The target was a DUF2249 domain-containing protein from Rhodanobacteraceae: MQAKPFPPRRADDAVLPELDLRWLPSPEPMLRALAAADALLPGQAVQVLTPLMPAPLLDALESRGLRATAFALPTGGARVLIRCPDGDDAASA

The starting antibody Fv, numbered sequentially along each chain (H: heavy, L: light, target residues unprefixed), was: VH: QVQLVQSGAEVKKPGSSVKVSCKASGYTFNNYGISWVRQAPGQGLEWIGGIIPIFGKTNYNAKFQGRVTITVDKSTTTAYMELSSLRSEDTAVYFCARGRGRLLPSGMDVWGQGTTVTVSS VL: DIQMTQSPSSLSASVGDRVTITCKASQSISGLLAWYQQKPGKAPKFLIYAASNLHSGVPDRFSGSGSGTDFTLTISSLQPEDFATYFCQQTLKKPITFGQGTKLEIK

All structures and changes in binding here were computed predictions, not measurements.

With L:Leu92 to Phe, predicted binding weakened. This CDR-L3 leucine had rested against Ala60 on a target helix while its backbone hydrogen-bonded to Arg64. The mutant could not be placed reliably, but a rigid ring may have fitted that spot less well than a branched aliphatic chain.

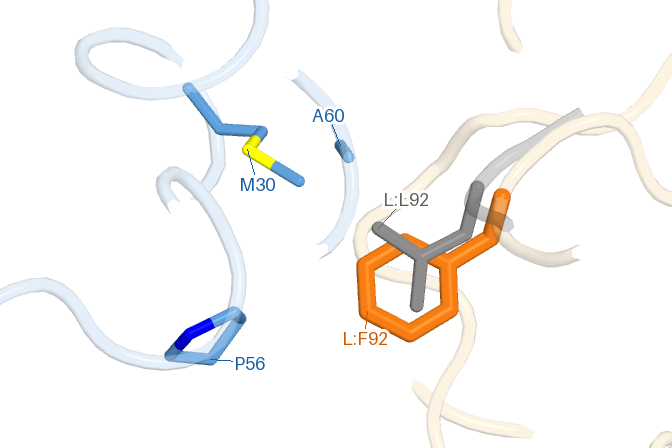
L:Leu92 to Phe near Met30, Pro56 and Ala60, with the old side chain gray, the new one orange and target residues blue. Only one of the repeated predictions is pictured each time, with dashes for its possible hydrogen bonds; some don't hold up in repeat predictions, and the text doesn't count them.

L:Leu92 to Trp was predicted to be strongly affinity-reducing. Again the pose was uncertain. Since the larger ring fared worse than phenylalanine, limited room beside Ala60 seemed a reasonable inference.

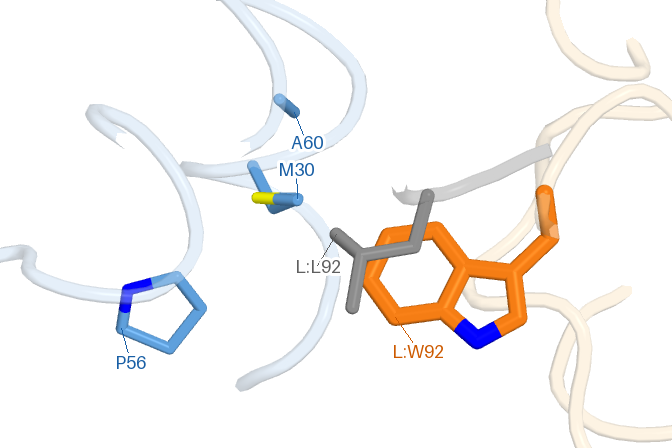
L:Leu92 to Trp, with target Met30, Pro56 and Ala60.

Modelled binding for the H:Arg102 to Pro mutant was weaker than for the running best, still the starting design. In CDR-H3, the arginine had lain against Asp38, hydrogen-bonded to it through its own main chain, and reached the backbone of Leu40 with its side chain. No dependable pose emerged, but proline lacks both the backbone NH and the guanidinium that such bonds can use.

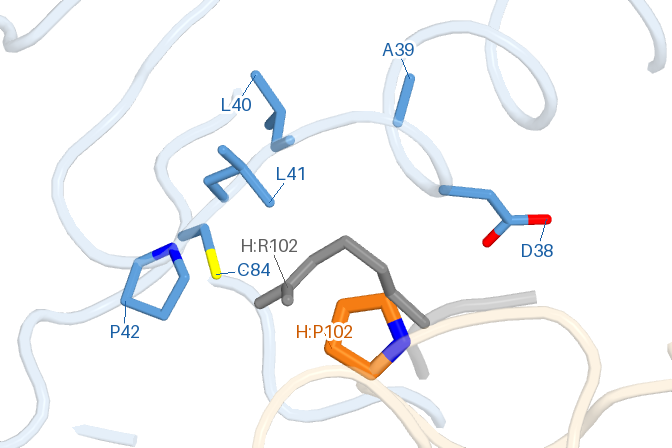
H:Arg102 to Pro beside the target stretch from Asp38 to Pro42.

For H:Arg102 to Gln, the computed consequence was a loss of binding. Glutamine keeps a normal backbone and can donate hydrogen bonds, but it is shorter and uncharged. Although its contacts were unresolved, the result suggested that polarity alone could not replace arginine.

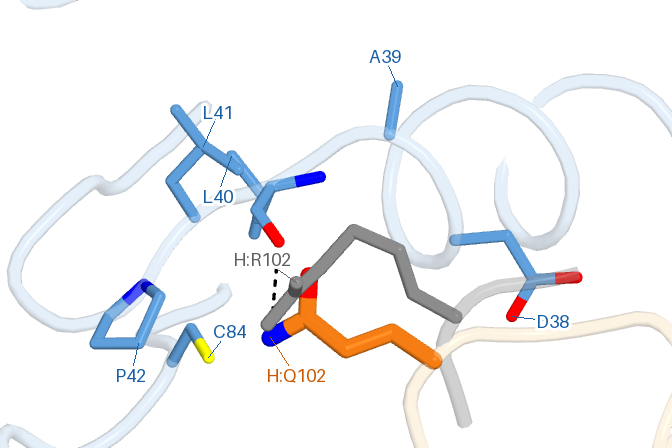
H:Arg102 to Gln near target Asp38, Leu40 and Cys84.

H:Arg102 to Ile made predicted binding weaker. The complex was poorly defined, but a hydrocarbon side chain could neither bond to the Leu40 backbone nor complement the charge of Asp38.

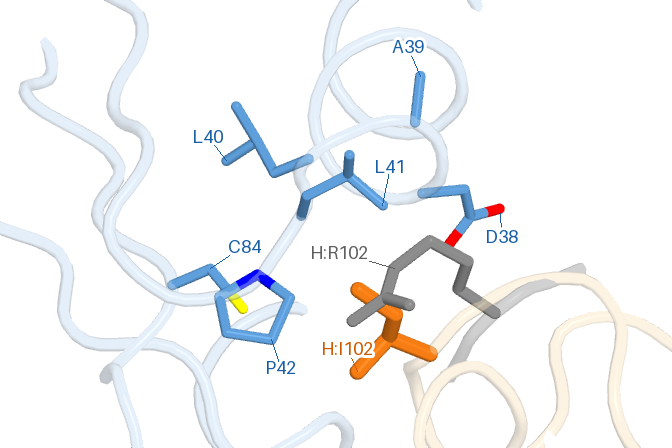
H:Arg102 to Ile, with target Asp38, Ala39 and Leu40.

With H:Ser106 to Glu, L:Leu92 to Lys and L:Lys94 to Arg together, expected binding fell sharply. The serine had made no lasting contact and L:Lys94 had only grazed Ser63. Putting a charge where leucine had covered Ala60 was therefore my main suspect, although the mutations were not separated and the pose was unreliable.

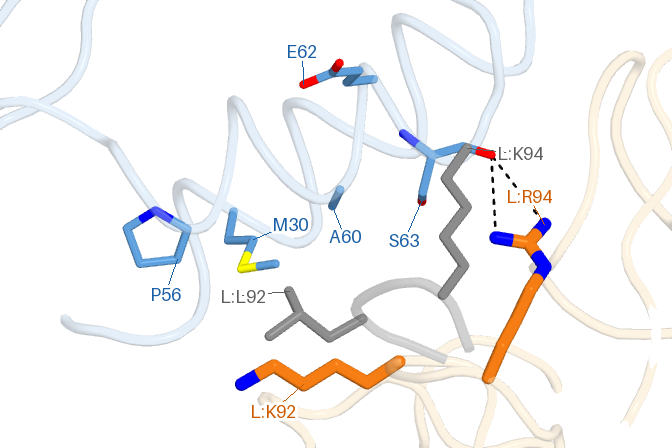
L:Leu92 to Lys and L:Lys94 to Arg near target Ala60, Glu62 and Ser63.

H:Arg102 to Trp came out as affinity-reducing in the prediction, with no trustworthy geometry. Bulk had served no better than the other replacements, which pointed to arginine's combination of reach, charge and hydrogen-bond donors at Asp38 and Leu40.

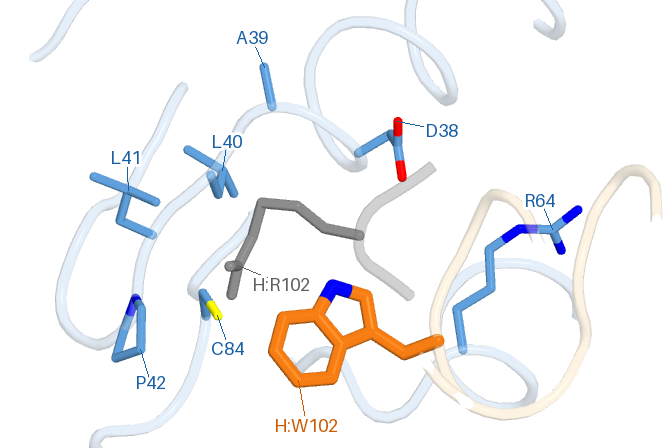
H:Arg102 to Trp, laid onto the earlier pose, with target Asp38, Leu40 and Arg64.

Computed binding for the mutant combining H:Gly56 to Thr and L:Leu32 to Trp was far below that of the running best. The CDR-L1 leucine had nestled against Met30, Leu31 and Leu34, a hydrophobic helix face that tryptophan may have overcrowded. The CDR-H2 glycine had no stable contact, but replacing it could have strained its loop. Without a clear pose, either explanation remained possible.

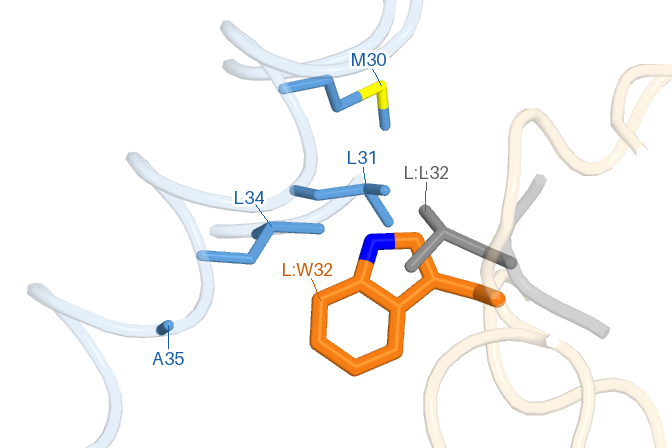
L:Leu32 to Trp beside target Met30, Leu31 and Leu34.

For H:Leu104 to Ile, H:Pro105 to Trp and L:Leu32 to Tyr, the predicted consequence was a large loss. H:Leu104 had only brushed Ser63 and Arg64, whereas the proline's backbone had hydrogen-bonded to Arg64. The mutant's placement was uncertain. Removing the proline may have reshaped CDR-H3, and tyrosine may have been too large for the hydrophobic helix face.

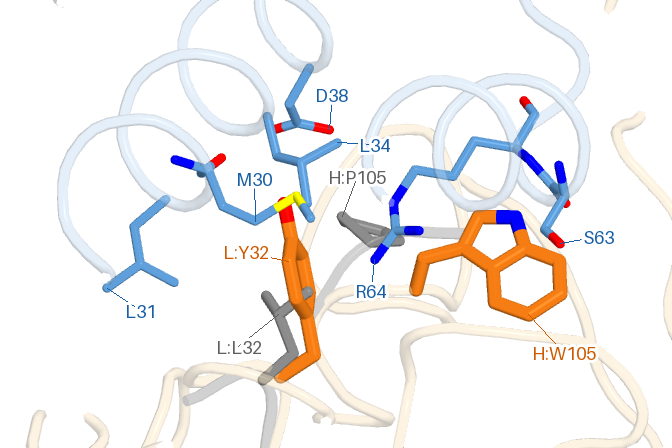
L:Leu32 to Tyr and H:Pro105 to Trp, laid onto the earlier pose, with target Leu31, Leu34 and Arg64.

L:Ser30 to Tyr made modelled binding much stronger, and this mutant became the running best. The CDR-L1 serine had scarcely reached Pro27 and Met30, while the ring lay against Met30 and Pro56, plausibly covering nonpolar surface that serine left exposed. Elsewhere, L:Leu92 picked up Met30 as L:Leu32 released it, L:Ser67 met Pro27, and H:Pro105 met Ser63. H:Arg102 lost its bond to Leu40, so that particular bond appeared dispensable here.

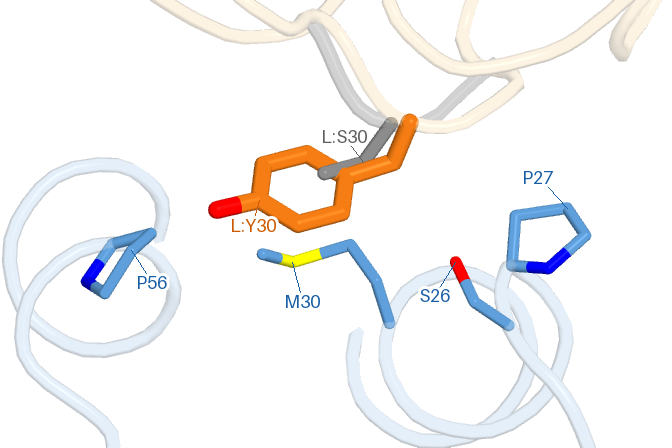
L:Ser30 to Tyr among target Ser26, Pro27, Met30 and Pro56.

With H:Lys57 to Arg, H:Pro105 to Gln and L:Thr91 to Glu, predicted binding weakened. The new arginine kept lysine's contact with Gly65 and added a hydrogen bond to its backbone, but came close to the positively charged Arg67. The glutamine touched Arg64 but no longer Ser63, and the glutamate preserved the backbone bond to Arg64. H:Arg102 regained Leu40 while L:Ser67 left Pro27. Repulsion and lost packing may have outweighed the added hydrogen bonds.

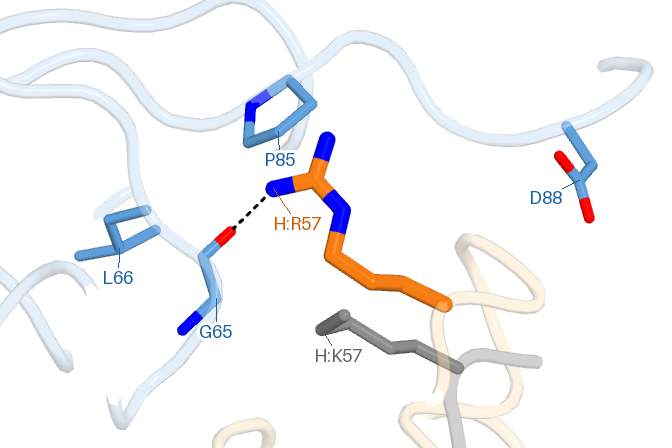
H:Lys57 to Arg near target Gly65, Leu66, Pro85 and Asp88.

L:Lys93 to Leu with L:Lys94 to Leu was computed to be affinity-enhancing, and both were carried forward. The first traded a salt bridge with Asp59 for packing against Asp59 and Ala60. The second retained its packing and backbone hydrogen bond with Ser63. H:Arg102 gained bonds to the backbones of Asp38 and Leu40, while H:Pro105 slipped off Ser63. Exposed salt bridges often contribute little, so nonpolar cover may have suited this helix better.

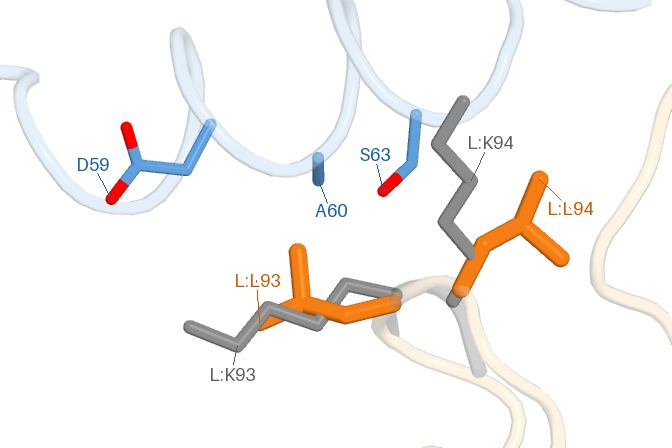
L:Lys93 to Leu and L:Lys94 to Leu, with target Asp59, Ala60 and Ser63.

Expected binding for the H:Lys57 to Glu mutant was about level with the running best, and lysine stayed. Contact with Gly65 became marginal, while L:Tyr30 gained Pro27. Tolerance of a charge reversal suggested that this lysine contributed little.

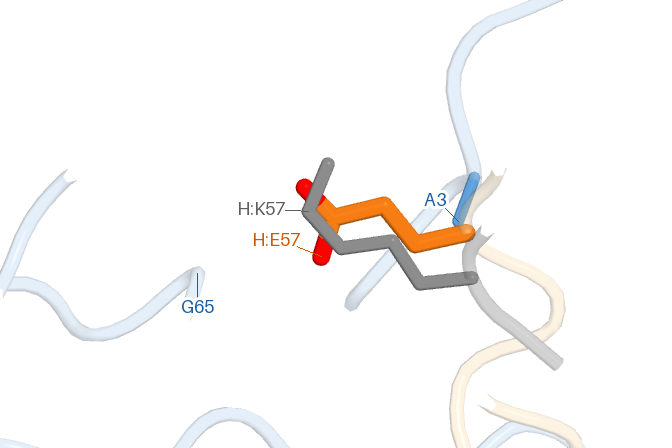
H:Lys57 to Glu near target Ala3 and Gly65.

For H:Pro53 to Asn, H:Gly101 to Arg and L:Ile96 to Val, the modelled consequence was a gain in binding, and all three joined the running best. Where glycine had hardly met Asp38, arginine lay against it and formed a salt bridge. The other two positions made no persistent target contact before or after, though they could have adjusted their loops. H:Ile52 also gained contact with Arg64, and L:Tyr30 with Pro27, so the credit could not go to any single mutation.

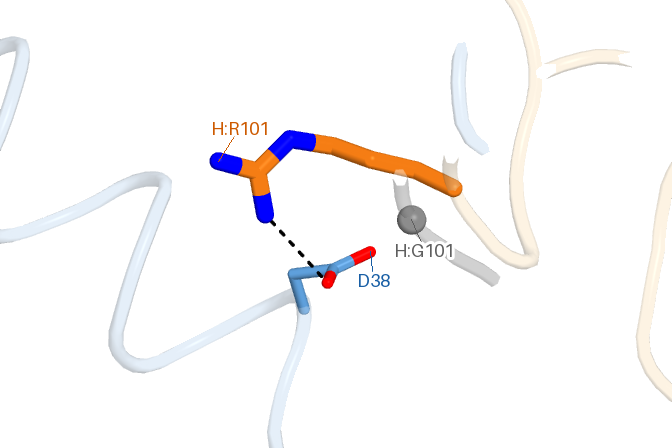
H:Gly101 to Arg beside target Asp38.

H:Asn30 to Pro with H:Arg101 to Ala made essentially no difference to predicted binding, and neither was kept. The CDR-H1 position stayed out of steady contact. Alanine gave up the salt bridge and most of the contact with Asp38, while L:Leu92 gained contact with Met30. Unless something compensated, that salt bridge was worth less than it looked.

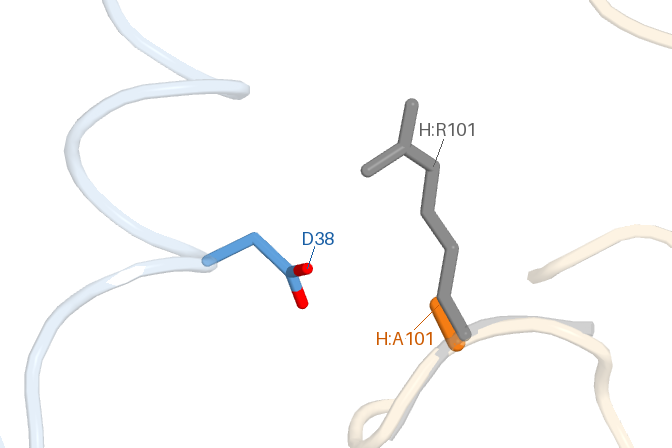
H:Arg101 to Ala beside target Asp38.

With L:Tyr30 to Ser, computed binding dropped steeply. The ring had spanned Pro27, Met30 and Pro56, whereas serine touched Leu31 in a shifted pose. H:Phe55 also lost Leu66 and H:Arg101 its salt bridge, suggesting that the tyrosine helped orient the whole Fv.

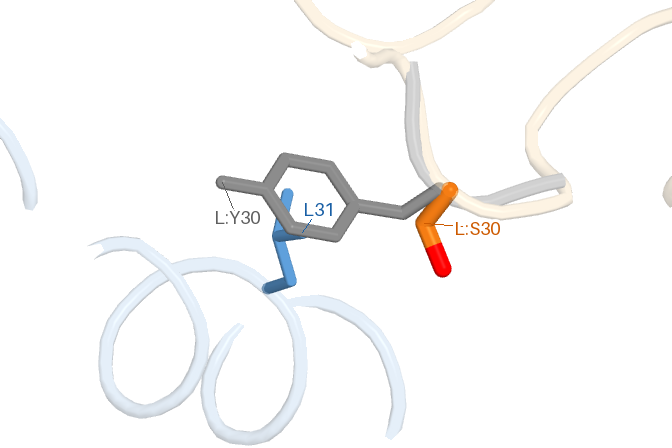
L:Tyr30 to Ser near target Leu31, with the old binder laid onto the new pose.

L:Leu93 to Tyr was predicted to be strongly affinity-reducing. Tyrosine kept the contacts with Asp59 and Ala60 and added a hydrogen bond to the Pro56 backbone, so its own contacts did not explain the loss. However, H:Ile52 parted from Arg64 and H:Phe55 from Leu66, perhaps because accommodating the ring cost the heavy chain its fit.

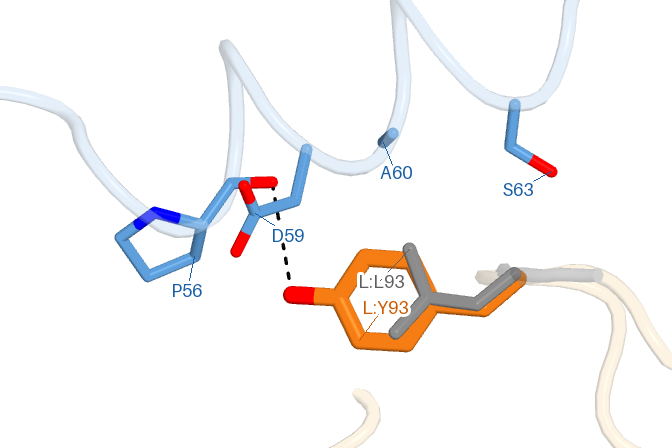
L:Leu93 to Tyr among target Pro56, Asp59, Ala60 and Ser63.

The best design overall, predicted to bind far better than the start, carried H:Pro53 to Asn, H:Gly101 to Arg, L:Ser30 to Tyr, L:Lys93 to Leu, L:Lys94 to Leu and L:Ile96 to Val: VH: QVQLVQSGAEVKKPGSSVKVSCKASGYTFNNYGISWVRQAPGQGLEWIGGIINIFGKTNYNAKFQGRVTITVDKSTTTAYMELSSLRSEDTAVYFCARGRRRLLPSGMDVWGQGTTVTVSS VL: DIQMTQSPSSLSASVGDRVTITCKASQSIYGLLAWYQQKPGKAPKFLIYAASNLHSGVPDRFSGSGSGTDFTLTISSLQPEDFATYFCQQTLLLPVTFGQGTKLEIK

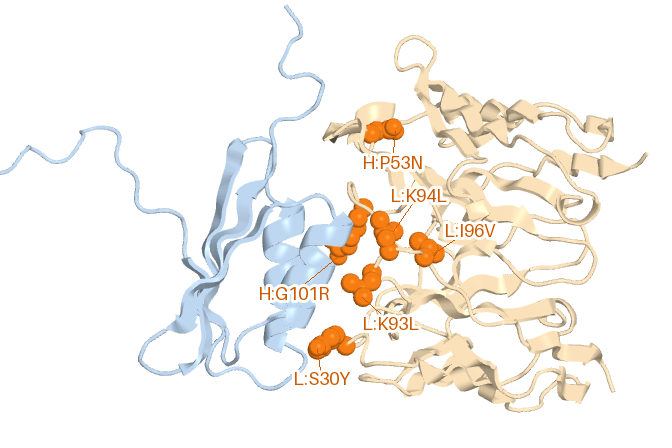
The final complex, with the target pale blue, the binder pale orange and side chains that differ from the start as orange spheres.

The predictions most clearly favored an aromatic side chain, L:Tyr30, across Pro27, Met30 and Pro56. Around it they favored leucines: L:Leu32 on Leu31, and L:Leu92 through L:Leu94 along Asp59, Ala60 and Ser63. Target Arg64 lay between the chains, held by the backbones of L:Thr91 and L:Leu92 and flanked by H:Ile52, H:Leu103 and H:Pro105. H:Arg102, a long hydrogen-bond donor to the Asp38 and Leu40 backbones, was preferred to every replacement tried. The confidently modelled final interface also placed H:Phe55 on Leu66, Cys84 and Pro85, and H:Ile54 and H:Lys74 at Asp88, though those positions were never varied.

The predictions disfavored aromatics in place of L:Leu92 or L:Leu93. On the weaker evidence of combined mutations, they also disfavored enlarging L:Leu32, putting lysine in place of L:Leu92 or replacing H:Pro105. Overall they favored well-fitted nonpolar packing, while an extra salt bridge or hydrogen bond was no assurance of a gain.